Biochemist: The target is bacterioferritin, with this sequence: MTEQNTNEIIATLNELLGVYWAASAQHQAHVKLLSSWGLVGLSADMKARTEDEPETISELSDRLLDLGGRPDIVFPEVHIGTTLREVLDNDMELQRNASEALNEIAERMGRAHDATTRRLIEQILSDEEQHLYWLQSEIELLEKLGEQLYTAARLNPAAN

The starting minibinder is: SNFSEEELNKLLDEYYEEAMKYYDEEALEAEDIEEPKNILKAILKLLEKLIKGHGIEEKEELKEKSKEVKEKIKEKIEEVEKR

Here is the predicted structure of the unmutated complex.
Amino acid sequence: MTEQNTNEIIATLNELLGVYWAASAQHQAHVKLLSSWGLVGLSADMKARTEDEPETISELSDRLLDLGGRPDIVFPEVHIGTTLREVLDNDMELQRNASEALNEIAERMGRAHDATTRRLIEQILSDEEQHLYWLQSEIELLEKLGEQLYTAARLNPAAN
Amino acid sequence: SNFSEEELNKLLDEYYEEAMKYYDEEALEAEDIEEPKNILKAILKLLEKLIKGHGIEEKEELKEKSKEVKEKIKEKIEEVEKR
């Protein structure tokens, strides 16, 4: 790899780190909001799909340092919903943008002949696509059933 | 968790009605069967969470109805899968 290519990869990884830190903050705020509203089943599902984000951040950071970069992170804005629909819509927008960006980055890493970074990006993309499909399914269910039926099923499991 | 048996009975009816509405209006005529199949399966999964979450299987007046609603939705899933 050329020095110029490596510097571009480092800049890309720094941008991703900022995105993932902000995403983690948004997701954990939403996890807590959903739980506080009694939607503990939905909260648990969201937590399970987002609890690996610190590991993703760690892997991106390790790669950045392996390439001789240093952290230089700018945090994008987080978007905290005030209703159930806003929580899902804001996370859906976040996941849609992330999936699109990761596809573009994987292609750029291939053109830069950085197979190691590309493989990491592709692994992350697979996880992000599953999260995106889950959000799409939940939003569709909310639309098909309406909020009352949807939330009745997403409240606490029966204590037995 | 604080729903009366009358309210739970109504929720079961409404769940069935909305599932059948989706089947009749969208799933039956869809060209791509994977999406309507998956949505019906997700509706069934939510119904199972409703039944478990409110202890419906332990309520004598509701347990047979809950089984019937689940089976009817499962039948529609199978009909979509066979297309």
């Amino acid at each position: 790899m050329t020095e110029q290519n490596t510097n571009e990869i480092i800049a890309t990884l720094n941008e991703l780190l900022g995105v993932y830190w902000a995403a983690s903050a948004q997701h954990q705020a939403h996890v807590k909001l959903l739980s506080s509203w009694g939607l503990v089943g939905l909260s648990a599902d969201m937590k399970a799909r987002t609890e690996d984000e610190p590991e993703t951040i760690s892997e991106l950071s390790d790669r950045l340092l392996d390439l001789g970069g240093r952290p230089d992170i700018v945090f994008p804005e987080v978007h905290i919903g005030t209703t159930l629909r806003e929580v899902l819509d804001n996370d859906m927008e976040l996941q849609r943008n992330a999936s699109e960006a990761l596809n573009e980055i994987a292609e750029r890493m291939g053109r830069a002949h950085d197979a190691t970074t590309r493989r990491l990006i592709e692994q992350i993309l697979s996880d992000e696509e599953q999260h995106l499909y889950w959000l799409q399914s939940e939003i569709e269910l909310l639309e098909k059933l309406g909020e009352q039926l949807y939330t009745a099923a997403r409240l606490n499991p029966a204590a037995n | 968790s604080n729903f009366s048996e009358e309210e739970l009975n109504k929720l079961l009816d409404e769940y069935y009605e909305e599932a059948m509405k989706y089947y009749d209006e969208e799933a039956l005529e869809a060209e791509d069967i994977e999406e309507p199949k998956n949505i019906l399966k997700a509706i069934l999964k939510l119904l199972e969470k409703l039944i478990k979450g409110h202890g419906i299987e332990e309520k004598e007046e509701l347990k047979e109805k809950s089984k019937e609603v689940k089976e009817k939705i499962k039948e529609k899933i199978e009909e979509v899968e066979k297309r």

Structural biologist: All structures and effects here are computed rather than measured, with each effect drawn from a comparison of predicted interfaces.

Biochemist: What does E14H do in the binder's first helix?

Structural biologist: E14 rests against target L149, and the substitution is predicted to be neutral. Histidine keeps that contact, which suggests it doesn't need a negative charge. The starting design remains the parent sequence, the one on which we build.

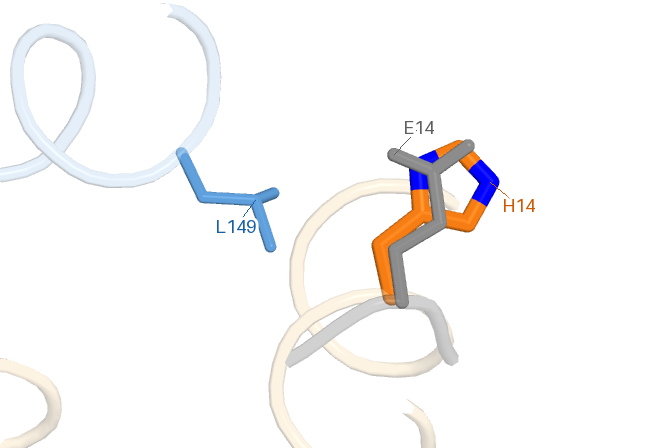
E14H beside target L149, with the old side chain gray, the new one orange and the target blue. These views use one predicted model apiece and draw its polar contacts as dashes; the text follows the consensus of the predictions, so the two can differ.

Biochemist: How about I43R with K49M, in the second helix?

Structural biologist: I43 packs against target L145, while K49 grazes target A153 and R154. Predicted binding is far weaker, and the mutant has no reliable placement. A charge forced against leucine is a plausible cause, though the two effects can't be separated.

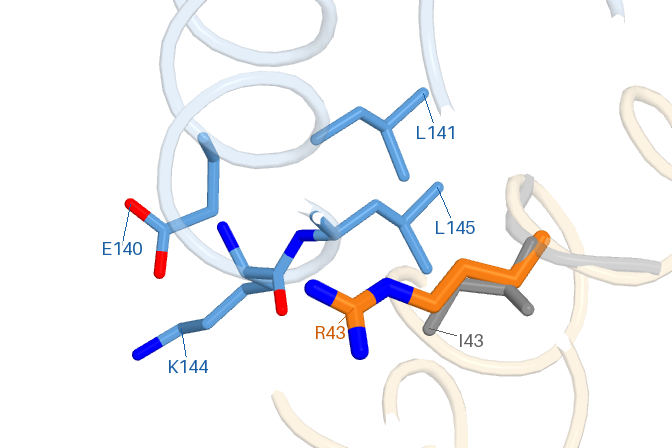
I43R overlaid on the parent's pose, near target E140, L141, K144 and L145.

Biochemist: And A42K together with L46N?

Structural biologist: Both original residues touch target L141, and L46 also reaches target Y150, A153 and R154. The pair is predicted to be strongly deleterious. There is no trustworthy pose to inspect, but two polar replacements may disrupt this largely hydrophobic patch.

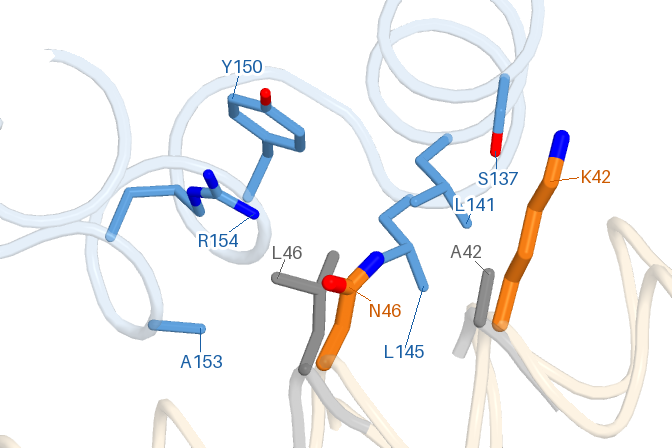
A42K and L46N overlaid on the parent's pose, near target L141, Y150, A153 and R154.

Biochemist: What happens with E18F and I39M?

Structural biologist: E18, in the first helix, lies against target L149, and I39, in the second, against target E140. Predicted binding is stronger. F18 settles onto target K144 and L145, while M39 spans target E140, L141 and K144. The ring and the flexible methionine probably cover this nonpolar surface better, including the lysine's hydrocarbon stem, although binder Y22 loses its contact with that lysine. Both substitutions join the parent sequence.

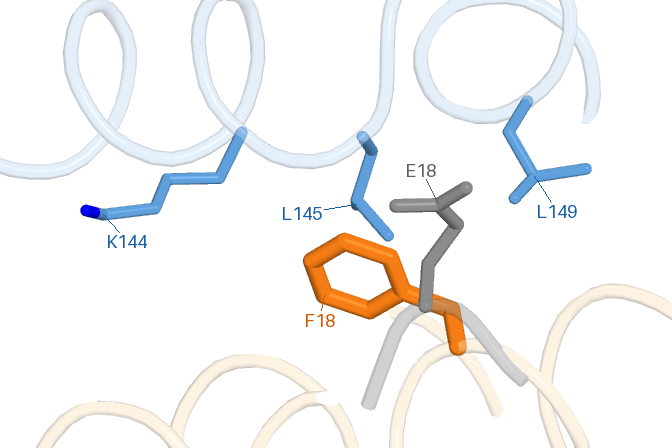
E18F with target K144, L145 and L149.

Biochemist: Farther along the second helix, what about L50I with H54N?

Structural biologist: L50 sits on target A152 and A153, and H54 hydrogen-bonds to the backbone of that A152. By the model, this mutant is less likely to bind. I50 keeps both partners, but N54 loses the bond and only brushes target N156. Asparagine may be too short, though isoleucine's shape could also matter.

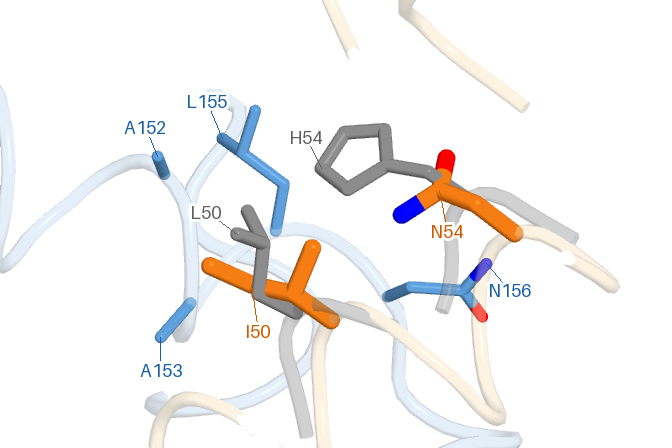
L50I and H54N with target A152, A153, L155 and N156.

Biochemist: What does A42K do alone?

Structural biologist: The alanine touches only target L141, and replacing it is predicted to be beneficial. Lysine retains that contact, reaches target S137 and forms a salt bridge with target E140, apparently using both its nonpolar stem and its charged tip. That casts suspicion on L46N in the earlier pair, although the background differs. K42 is carried forward.

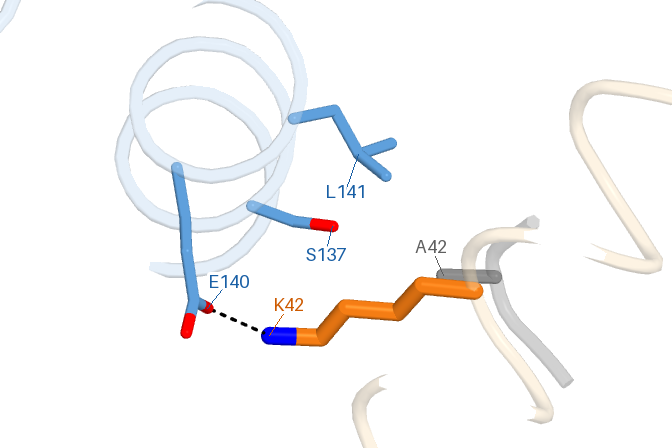
A42K with target S137, E140 and L141.

Biochemist: Suppose K42R is combined with L50I?

Structural biologist: K42 has that salt bridge, and L50 covers target A152 and A153. Predicted binding becomes much weaker. Arginine keeps the bridge and adds hydrogen bonds to target S137, so its contacts don't explain the drop. I50 keeps its partners, but binder H54 loses its bond to the target backbone. Perhaps isoleucine, branching close to the main chain, disturbs this end of the helix.

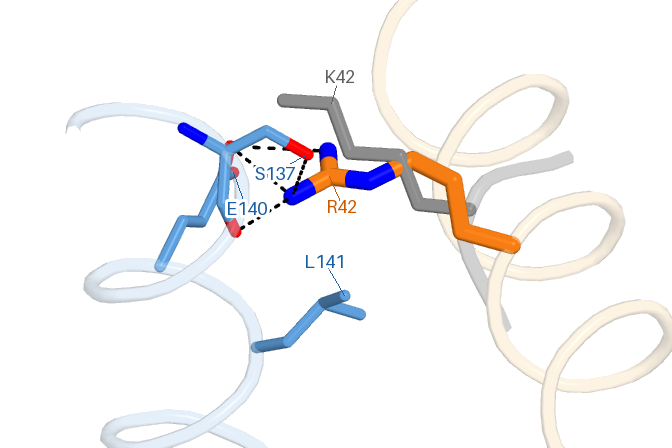
K42R with target S137, E140 and L141.

Biochemist: How do L46S and G53S fare?

Structural biologist: L46 now contacts target L141, Y150 and A153, while G53 just skims target P157. The model makes this mutant more likely to bind. S46 still touches target L141 and hydrogen-bonds to target R154. S53 nestles against target N156 and makes a backbone hydrogen bond with it, and binder N2 gains a bond to the same asparagine. These polar links probably account for the gain, and both serines enter the parent sequence.

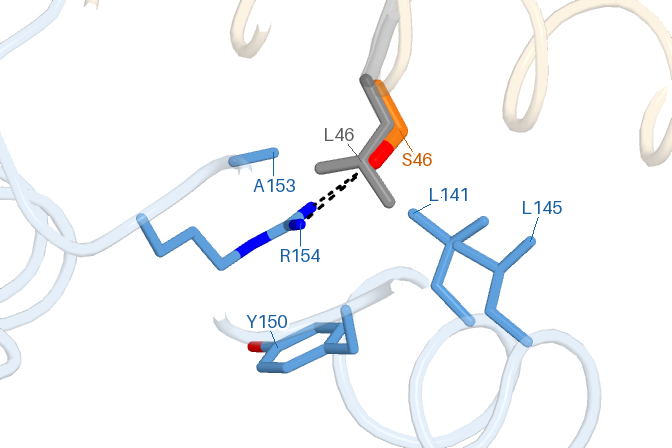
L46S with target L141, Y150, A153 and R154.

Biochemist: What about F3D with M39I?

Structural biologist: F3, in the binder's opening loop, lies on target A152 and L155, and M39 covers target E140, L141 and K144. This combination is predicted to be highly deleterious, and no dependable pose emerges. The starting design docks with isoleucine at 39, so I suspect mainly the aspartate, which brings charge to a nonpolar patch.

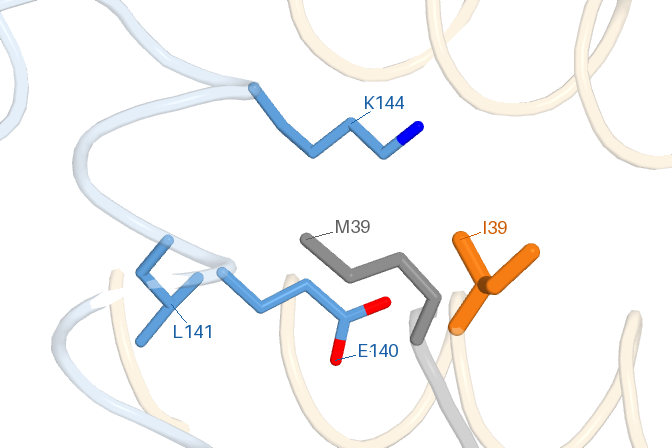
M39I overlaid on the parent's pose, near target E140, L141 and K144.

Biochemist: And S53L by itself?

Structural biologist: S53 engages target N156, and with leucine there, predicted binding is weaker. The larger side chain lies against target R154, L155 and P157 instead, while binder positions 2 and 53 both lose their bonds to target N156. The new packing apparently doesn't repay that loss.

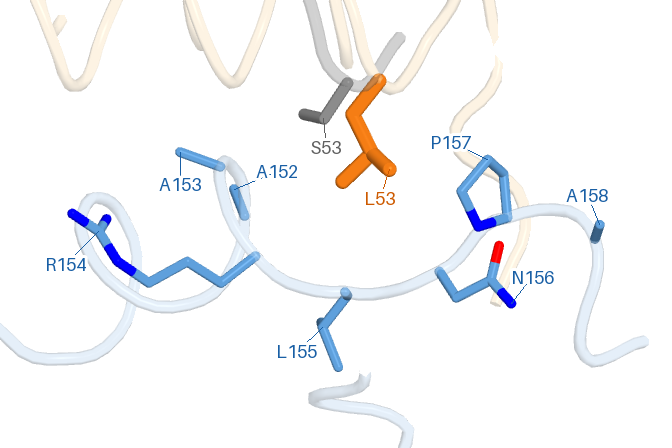
S53L with target R154, L155, N156 and P157.

Biochemist: What comes of L11V plus K52F?

Structural biologist: L11, in the first helix, meets target A152, while K52, in the second, hardly reaches target A158 and A159. The mutant is much less likely to bind, by the model. Valine only grazes target L149 and A152, F52 finds no lasting partner, and binder N2 loses its contacts. Shortening residue 11 may leave a gap, but neither substitution is tested alone.

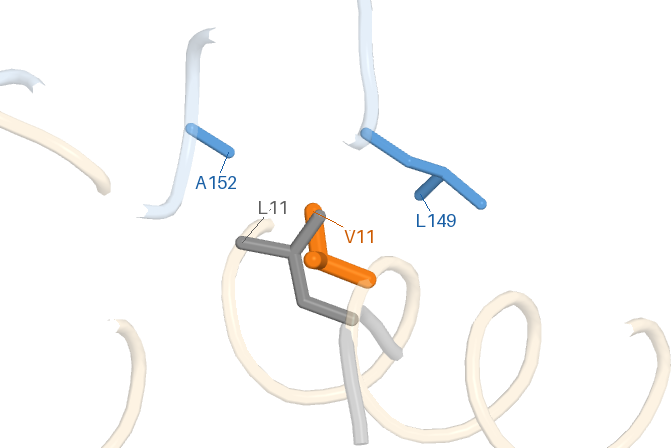
L11V with target L149 and A152.

Biochemist: What if F18E is paired with L50I?

Structural biologist: F18 covers target K144 and L145, and L50 covers target A152 and A153. Predicted binding is far weaker. E18 returns to target L149 and I50 keeps its partners. Some starting contacts reappear, including binder E26's salt bridge to target K144, but binder N2 lets go. Losing the ring probably hurts, though every mutant containing L50I also falls behind.

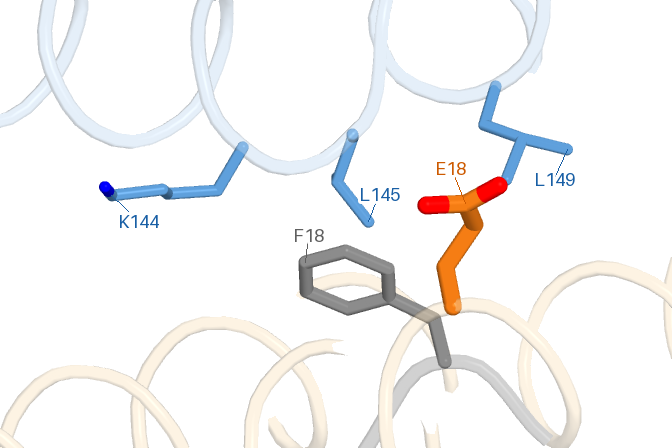
F18E with target K144, L145 and L149.

Biochemist: What does S66A do in the third helix?

Structural biologist: S66 has no consistent contact with the target, and predicted binding is essentially unchanged. Alanine has none either, presumably because the position lies outside the interface. The parent sequence keeps serine.

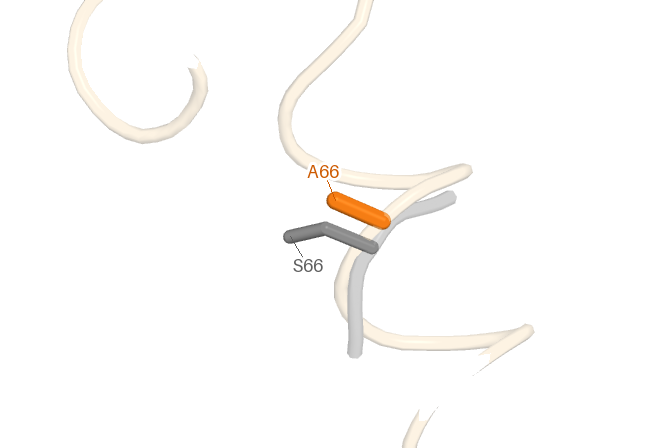
S66A, with no target residue near enough to draw.

Biochemist: How about N2V with K42N?

Structural biologist: N2, in the opening loop, touches target L155 and bonds to target N156, while K42 pairs with target E140. Together the substitutions are predicted to be deleterious. V2 makes only glancing contact with target L155. N42 touches target L141 and hydrogen-bonds to target S137, but being uncharged, it cannot keep the salt bridge. Either loss could be responsible.

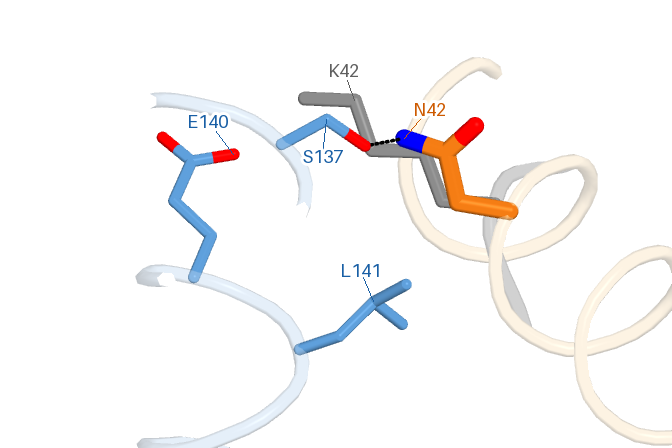
K42N with target S137, E140 and L141.

Biochemist: And S46A?

Structural biologist: S46 touches target L141 and bonds to target R154. Removing its hydroxyl is predicted to be strongly deleterious. Alanine merely brushes target L145 and A153, and the positive charges of binder K49 and target R154 now sit close together. The hydroxyl may both anchor that arginine and steer it away from the lysine. Alanine offers neither this bond nor leucine's broad packing.

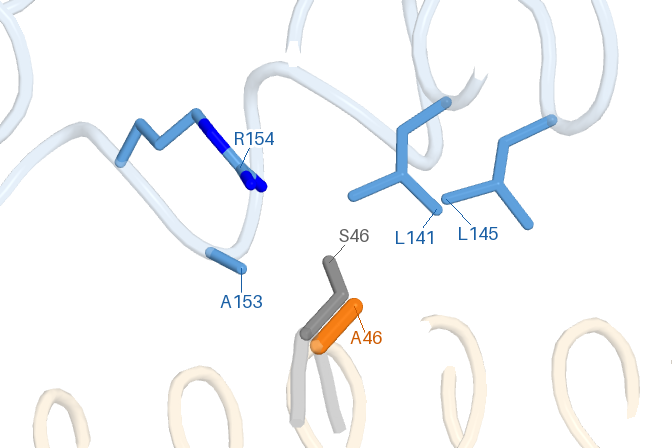
S46A with target L141, L145, A153 and R154.

Biochemist: What happens with K49E and H54N?

Structural biologist: In this parent sequence, K49 forms a salt bridge with target D45 and leans on target A153 and R154, while H54 bonds to the backbone of target A152. By the model, binding is far less likely. Both new residues make only faint contact, and the bridge and the bond disappear. Glutamate may also be repelled by target D45.

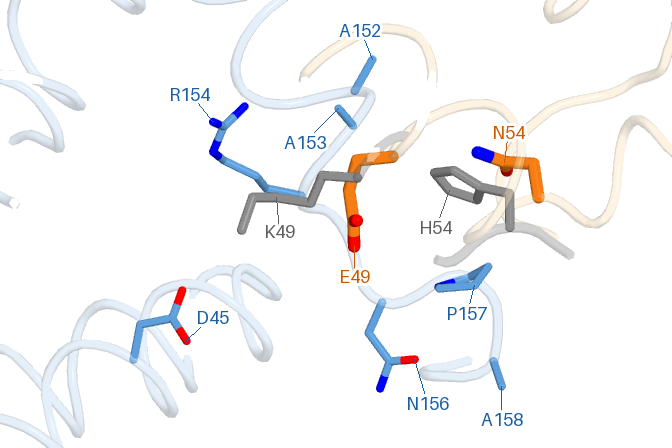
K49E and H54N with target D45, A152, A153, R154 and P157.

Biochemist: What about E14Y with E35Y?

Structural biologist: E14 rests on target L149, and E35, in the second helix, sits near the like charge of target E140. Predicted binding is much weaker, with no reliable placement. Removing a repulsion might be expected to help, and position 14 tolerates histidine, so the contacts leave this unexplained.

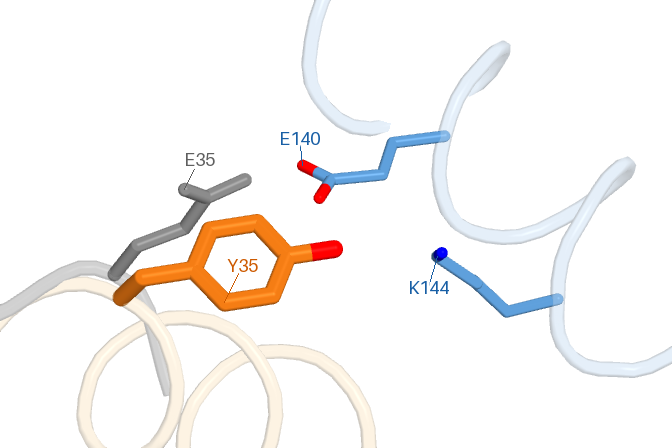
E35Y overlaid on the parent's pose, near target E140 and K144.

Biochemist: How does S53Q fare?

Structural biologist: S53 lies against target N156 and bonds to it. Glutamine is predicted to be highly deleterious. It hydrogen-bonds to the backbone of target L155 and touches target P157, but binder positions 2 and 53 both release target N156. Leucine causes the same loss, which suggests that small size matters more here than polarity.

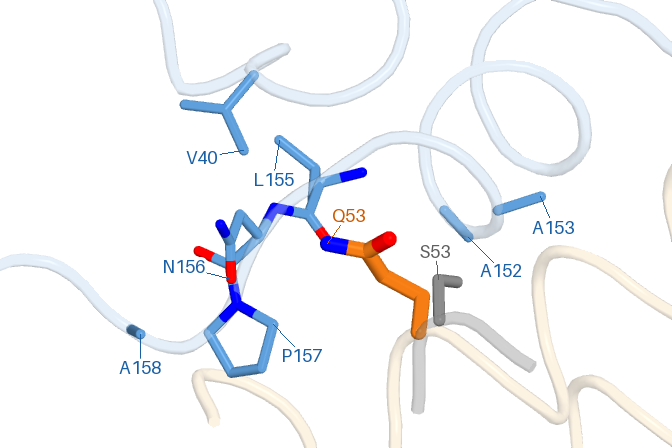
S53Q with target L155, N156 and P157.

Biochemist: Which design comes out best overall?

Structural biologist: The one carrying E18F, I39M, A42K, L46S and G53S, whose predicted binding is far stronger than the starting design's, with a confidently modelled interface. Its sequence is: SNFSEEELNKLLDEYYEFAMKYYDEEALEAEDIEEPKNMLKKILKSLEKLIKSHGIEEKEELKEKSKEVKEKIKEKIEEVEKR

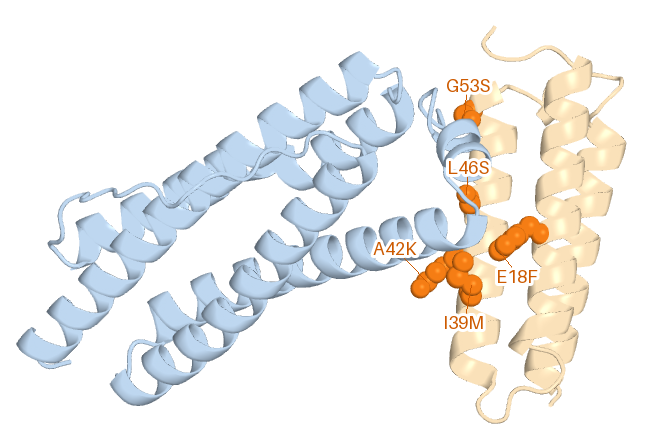
The final complex, with the target pale blue, the binder pale orange and side chains that differ from the start as orange spheres.

Biochemist: So what does this target want from a binder?

Structural biologist: The predictions favor hydrophobic packing supported by well-placed polar links. Binder F18 and M39 supply an aromatic ring and a flexible nonpolar chain over target L141, K144 and L145, while the bulky hydrophobic F3, L11 and L50 of the binder gather around target A152. Lysines at binder positions 42 and 49 pair with target E140 and D45. Serine at 46 bonds to target R154, a small serine at 53 joins binder N2 in holding target N156, and histidine at 54 reaches the backbone of target A152.

Single substitutions give the clearest evidence, favoring lysine over alanine at 42 and arguing against alanine at 46 or larger side chains at 53. Paired substitutions suggest, less certainly, avoiding charge at 3, 18 and 43, an acid at 49, valine at 11, isoleucine at 50, and asparagine at 42, 46 or 54.